Reshaping a minibinder against the Ig-like domain of alpha-protein kinase 2

The binder covers a face of beta sheet, with its adjoining loops, on the Ig-like domain of mouse alpha-protein kinase 2. Aliphatic and aromatic side chains share this surface with a few charged groups. Every structure and outcome described here is computed, and none is measured.

The target sequence is PERRTLCFLSTLLSQKVPEKSDVVLRCMIAGQPKPEVTWYKNGQAIDLGGTVSSYEFFENQYIHLLHLSCCTQSDAAVYQVSARNCVGMICCSASLEVQ

The starting binder, 94 residues long, is GKVYSGNGNTLIKNGKKIPISEIKDEDDFPEKGDIVRATIDDEERNYEILDVKIKKFKIKSGKYTLYAFQLTVRDIDNPDDEDKEVISDSLIKN

The predicted pose of the binder on its target:
Amino acid sequence: PERRTLCFLSTLLSQKVPEKSDVVLRCMIAGQPKPEVTWYKNGQAIDLGGTVSSYEFFENQYIHLLHLSCCTQSDAAVYQVSARNCVGMICCSASLEVQ
Amino acid sequence: GKVYSGNGNTLIKNGKKIPISEIKDEDDFPEKGDIVRATIDDEERNYEILDVKIKKFKIKSGKYTLYAFQLTVRDIDNPDDEDKEVISDSLIKN
Repeated sequence: PERRTLCFLSTLLSQKVPEKSDVVLRCMIAGQPKPEVTWYKNGQAIDLGGTVSSYEFFENQYIHLLHLSCCTQSDAAVYQVSARNCVGMICCSASLEVQ
Repeated sequence: GKVYSGNGNTLIKNGKKIPISEIKDEDDFPEKGDIVRATIDDEERNYEILDVKIKKFKIKSGKYTLYAFQLTVRDIDNPDDEDKEVISDSLIKN
């Protein structure tokens, strides 16, 4: 398979949400081979589970989501997504404000 | 061909303009022959949908369904240009 440089087709966008909202941070990434994706909160890799889940989709290689359930002030942070393959690494970030 | 994000695209269907990310009803899903207004290469233009592939994924134990749309589109005003692939999604609460 042909190798292609990673790029964001769509980057994370900053959001302001009310407390107790469900929130999705989403991006779309193209490139080959399919990258390994890691999510960070304020520079630290996120422990997934409970109220925070990430998703990637077997039959759609582009879409990556981080879903946050019932947000509180503790979820307000700068979030970063990092994607890496053998060709390189890309990242982008966005802020989440909870009102 | 080259693949583009459909974030911010607007479906023009049955006299309505619907941001694709805000679709809440399957009756409003993109279909072949619909028009999508998309910004590609910094130009906002109208495209005809030539083909639609839809995949659905349940997330959060079925609380939400993600609908991923892969559209093949053609610029209405420049039909000799290479057709384009546009990826977009709607997240619908069940």

Each step makes two replacements in the incumbent, the best design so far, and they are carried forward only if the variant surpasses it.

Should F57Y and Y64H be made, recognition of the target is predicted to deteriorate. Binder Tyr57 keeps the contact with target Phe57, reaches Tyr55 and hydrogen bonds to the Glu56 backbone. Binder His64, however, gives up the tyrosine's hydrogen bond to target Asp22, and packing loosens elsewhere. These losses seem to outweigh the gains.

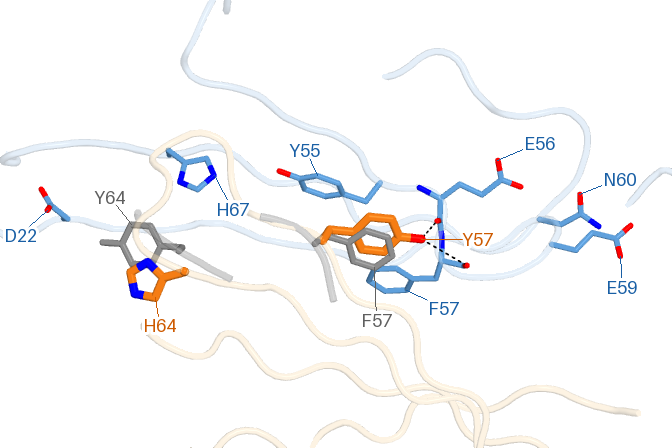
F57Y and Y64H, with old side chains in gray, new ones in orange and target residues, including Asp22, Tyr55 and Phe57, in blue. Here and below, any dashes link polar atoms that lie close in one sampled model; a bond that most other predictions lack is treated as absent in the text.

For the I59S and A68L variant, binding probably deteriorates sharply. The model finds no reliable placement for it, so new contacts cannot be read. Serine may forfeit the packing of binder Ile59 against target Tyr55 and Phe57, or leucine may crowd target Asn60 and Ile63, which the alanine only grazes.

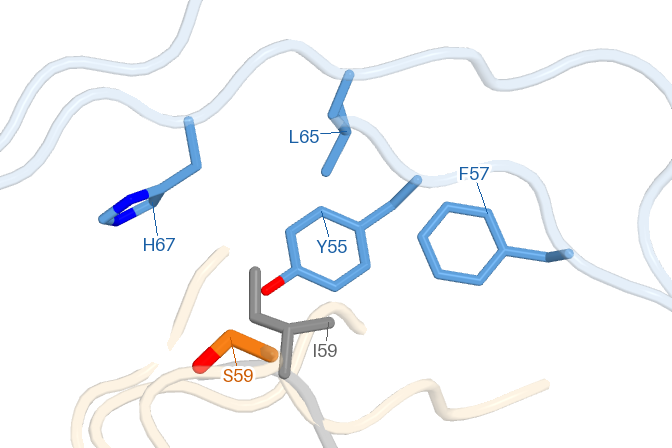
I59S laid onto the incumbent's pose, near target Tyr55 and Phe57.

F57I and I59W in the binder are expected to lower affinity. Binder Ile57 lies against target Tyr55 and Phe57, while position 59 leaves those rings for Val24 and His67. The binder shifts, perhaps to accommodate the bulky indole, and its Lys60 loses a backbone hydrogen bond to target Tyr55.

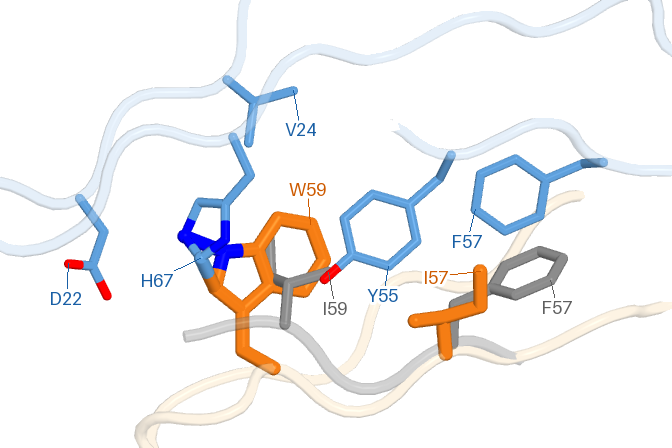
F57I and I59W near target Val24, Tyr55, Phe57 and His67, with the old binder laid onto the new pose.

With N7I and F57Y, the binder likely ranks far below the incumbent. Binder Ile7 rests on target Ser10 and Met28 but cannot reproduce the asparagine's hydrogen bond to the serine. Binder Tyr57 merely preserves the contact with target Phe57, while contacts with target Tyr62 and Asp22 disappear elsewhere.

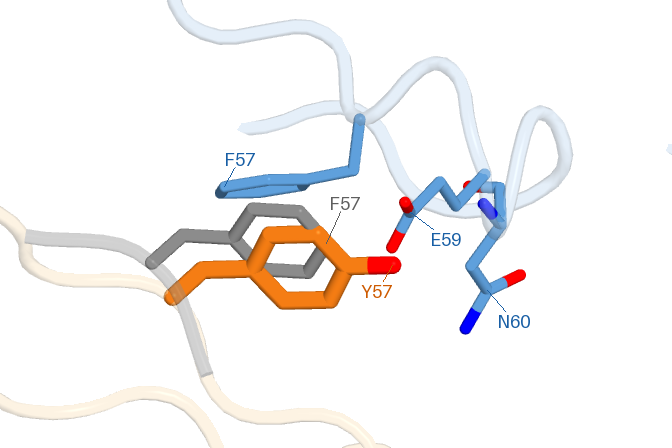
F57Y beside target Phe57, Glu59 and Asn60.

In the K60E and K63F variant, predicted recognition is much poorer than in the incumbent. Binder Lys60 lies along target Tyr55 and His67 and makes a backbone hydrogen bond to Tyr55, whereas glutamate hardly reaches the surface. Binder Phe63 finds no lasting partner in place of the lysine's salt bridge to target Asp22. Removing positive charge near that aspartate plausibly contributes.

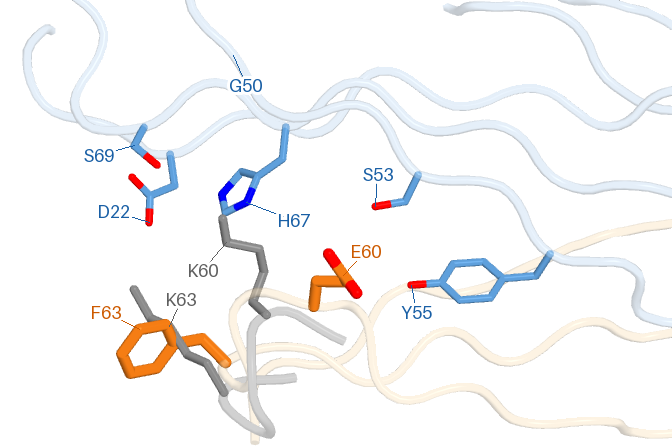
K60E and K63F near target Asp22, Tyr55 and His67.

Next to the incumbent, the K55E and L66H variant is predicted to bind better. Binder Lys55 forms a salt bridge with target Glu59; glutamate instead settles against that loop and hydrogen bonds to the backbone of Phe58, Glu59 and Asn60. Backbone amides can cradle a carboxylate, which may explain why an acid suits a loop that is itself acidic. Binder His66 keeps the leucine's contacts with target Phe57 and Leu65. Both replacements are carried forward.

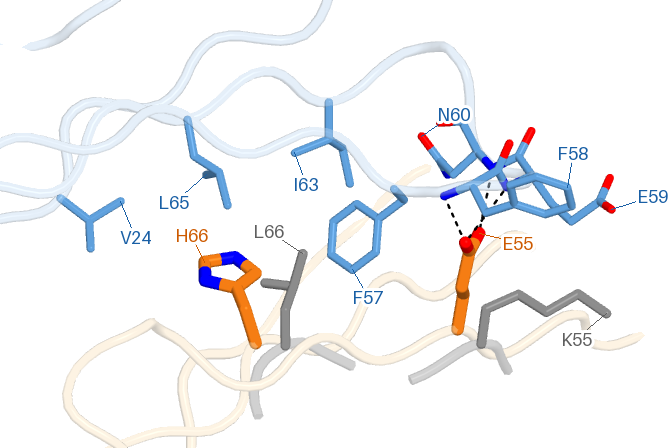
K55E and L66H with target Phe57 through Asn60 and Leu65.

Should E55R and D89L be made, modelled recognition deteriorates severely, and no dependable binding geometry emerges. Arginine cannot accept the hydrogen bonds that binder Glu55 receives, and leucine cannot replace the salt bridge from binder Asp89 to target Arg26. Either loss could be responsible.

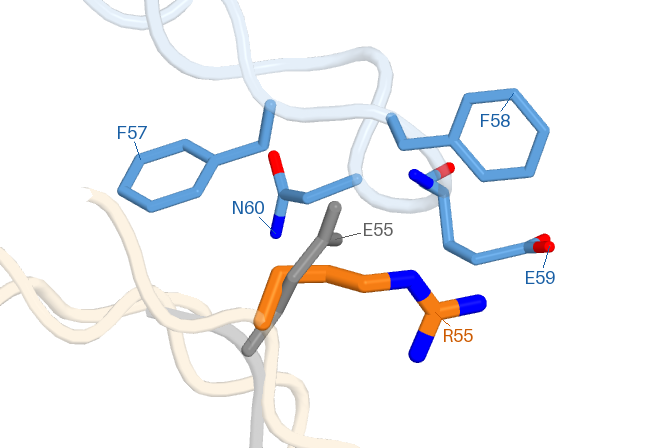
E55R laid onto the incumbent's pose, beside target Phe57 through Asn60.

For the N7Q and S88A variant, binding probably improves. Binder Asn7 by now only skims the target, and glutamine, one methylene longer, packs against target Arg26 and Met28. Binder position 88 stays marginal as either serine or alanine. The added reach is a possible explanation, although the replacements are not tested separately. This variant becomes the incumbent.

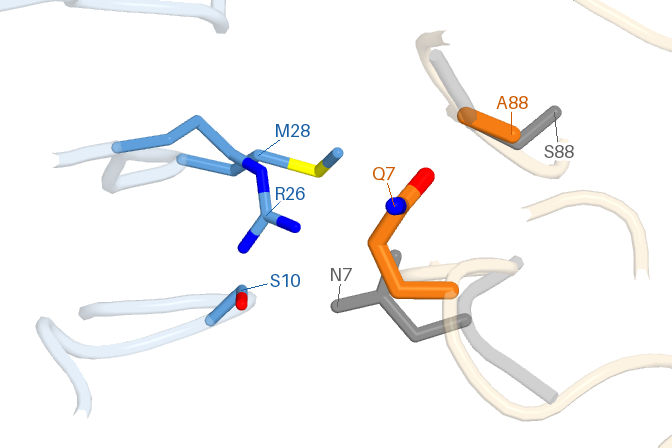
N7Q and S88A near target Ser10, Arg26 and Met28.

Q7Y and D89W in the binder are expected to lower affinity greatly. Both original side chains touch target Arg26, the aspartate through a salt bridge. The variant cannot be placed with confidence, but two large rings presumably crowd the arginine while depriving it of a countercharge.

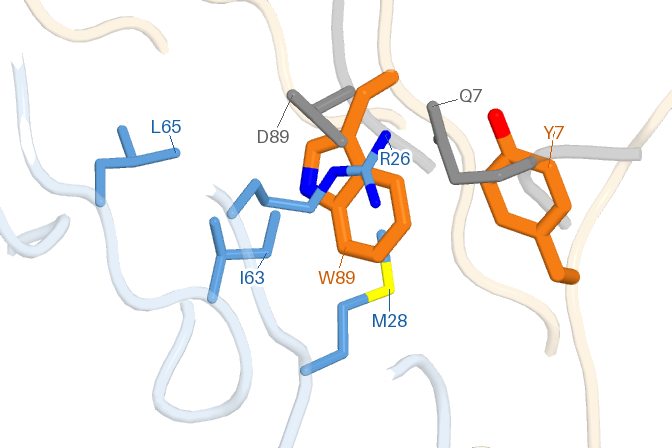
Q7Y and D89W laid onto the incumbent's pose, near target Arg26, Met28 and Ile63.

With Q7D and F57I, the binder likely ranks above the incumbent. Binder Asp7 exchanges the glutamine's packing for a hydrogen bond to target Ser10 and a salt bridge to Arg26, whose guanidinium group can serve several carboxylates. Binder Ile57 retains contact with target Tyr55 and Phe57, though not Leu65. Both replacements are kept. F57I also appears in an earlier rejected pair, a reminder that a paired result does not judge each member.

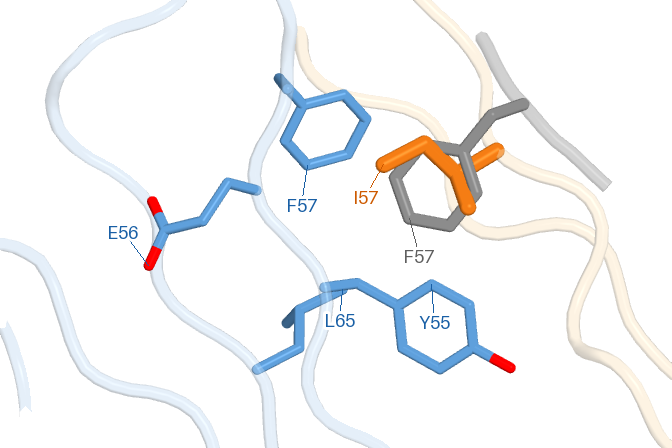
F57I among target Tyr55, Phe57 and Leu65.

In the S5D and E55D variant, computed recognition is poorer than in the incumbent. Binder position 5 leaves target Leu9 and takes over Ser10 and Arg26 from binder Asp7, so the new acid appears to compete with an existing one. Binder Asp55 preserves the hydrogen bonds to the loop backbone but, being shorter, no longer packs against target Phe58.

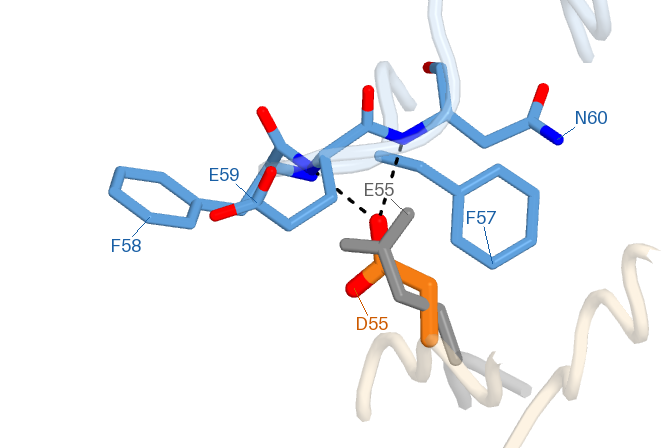
E55D beside target Phe57 through Asn60.

Next to the incumbent, the V3A and H66L variant is predicted to bind about equally well. Binder Ala3 still touches target Tyr62, and binder Leu66 covers target Phe57 and Leu65 as histidine does. The imidazole thus seems dispensable for this packing. The incumbent stays.

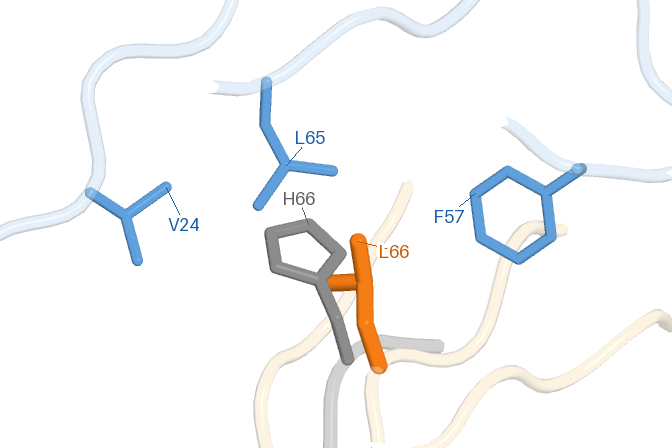
H66L near target Val24, Phe57 and Leu65.

Should K56F and I59T be made, recognition is expected to deteriorate. Binder position 56 only brushes target Phe57 with either side chain. Binder Ile59 spans target Tyr55 and His67, whereas the smaller, more polar threonine holds only His67, suggesting that nonpolar cover for the tyrosine matters.

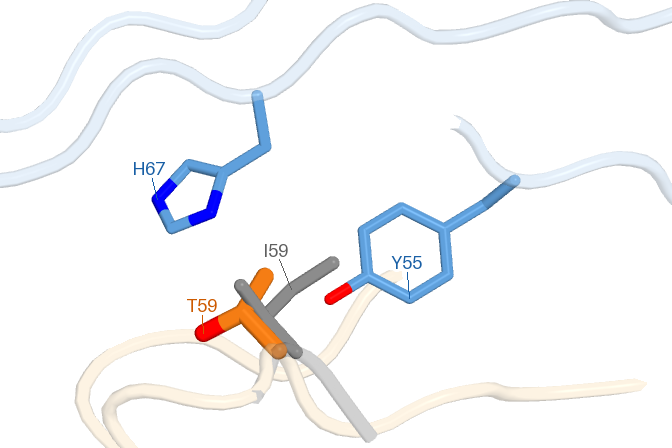
I59T beside target Tyr55 and His67.

For the H66M and L91V variant, binding probably persists much as before. Binder Met66 maintains the packing against target Phe57 and Leu65, but binder Val91 falls short of target Val24, which leucine reaches. A new salt bridge from binder Lys60 to target Asp22 may compensate. Neither replacement is kept.

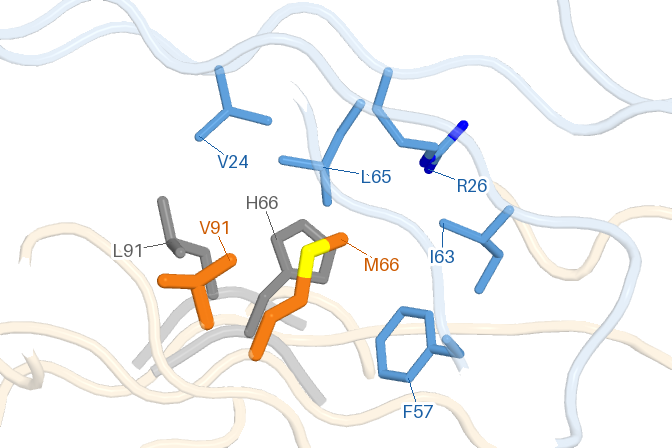
H66M and L91V near target Val24, Phe57 and Leu65.

S5E and I87V in the binder are expected to lower affinity substantially. Binder position 5 moves from target Leu9 to Met28, and binder Asp7 loses its hydrogen bond to target Ser10. Binder Val87 keeps the isoleucine's partners, target Met28, Tyr62 and Ile63. An acid at position 5 again seems to disturb Asp7, though the contacts do not fully explain so large a decline.

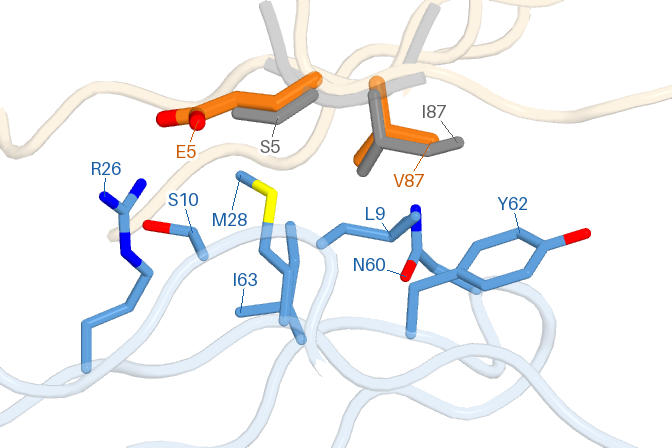
S5E and I87V with target Leu9, Ser10, Met28, Tyr62 and Ile63.

With E55W and I57N, the binder likely ranks far below the incumbent. Binder Trp55 touches target Phe57 but makes none of the glutamate's hydrogen bonds to the loop, while binder Asn57 keeps target Tyr55 and releases Phe57. The binder shifts, and its Ile59 and Lys60 lose their hold on target Tyr55. Aromatic bulk appears a poor substitute for the carboxylate.

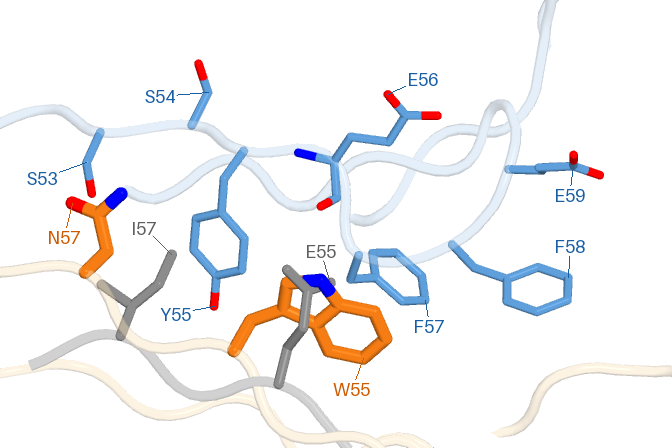
E55W and I57N along target Ser53 through Glu59.

In the K63E and H66I variant, predicted recognition is poorer than in the incumbent. Binder position 63 loses its faint contact with target Asp22, which may repel glutamate, while binder Ile66 still meets target Phe57 and Leu65. Farther away, binder Glu55 loses its hydrogen bonds to target Glu59 and Asn60, so part of the cost may be indirect.

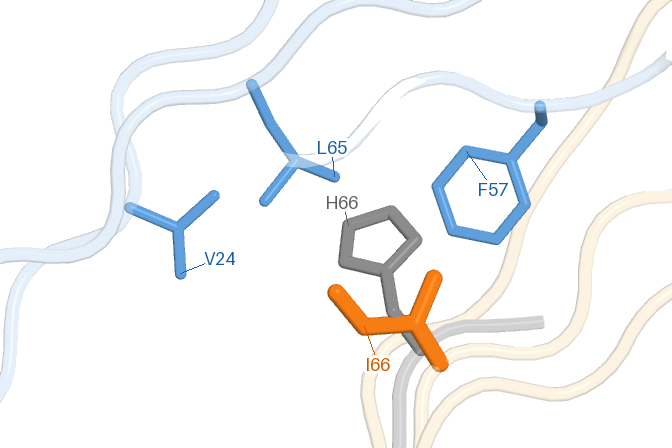
H66I near target Val24, Phe57 and Leu65.

Next to the incumbent, the D7Y and D89W variant is predicted to bind far worse. Its position on the target is uncertain. Both acids that pair with target Arg26 give way to neutral aromatic rings, so lost charge pairing and added bulk are each plausible causes.

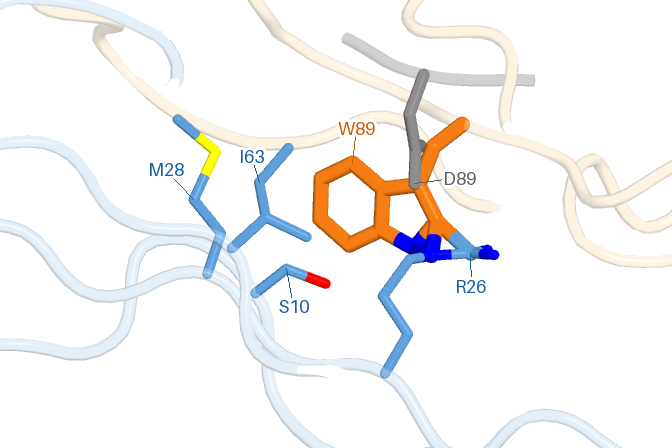
D89W near target Ser10, Arg26, Met28 and Ile63.

The best design overall carries N7D, K55E, F57I, L66H and S88A. It is predicted to bind far better than the starting design, and its interface is modelled with confidence.

Its sequence is GKVYSGDGNTLIKNGKKIPISEIKDEDDFPEKGDIVRATIDDEERNYEILDVKIEKIKIKSGKYTHYAFQLTVRDIDNPDDEDKEVIADSLIKN

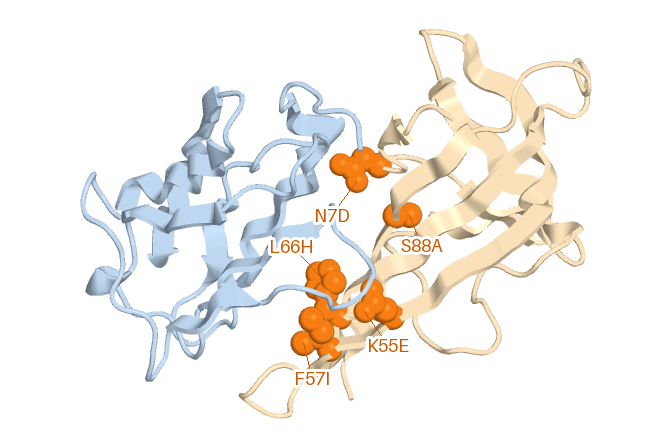
The final complex, with the target in pale blue, the binder in pale orange and side chains that differ from the start as orange spheres.

The predictions favor a binder with well-placed acids around a nonpolar center. Glutamate at binder position 55 engages the backbone of target Phe58, Glu59 and Asn60. Aspartates at binder positions 7 and 89 pair with target Arg26, and the former also bonds to Ser10. Binder Ile57 and Ile59 together cover target Tyr55, Phe57 and His67, binder Lys60 adds a backbone hydrogen bond to target Tyr55, and binder Ile87 rests on target Met28, Tyr62 and Ile63. Binder position 66 seems more permissive, accepting histidine, leucine or methionine.

The predictions disfavor aromatic rings in place of the interface acids, additional acids at binder positions 5, 60 and 63, and either small polar residues or tryptophan at position 59. Because every replacement is tested alongside another, these preferences remain inferences from pairs.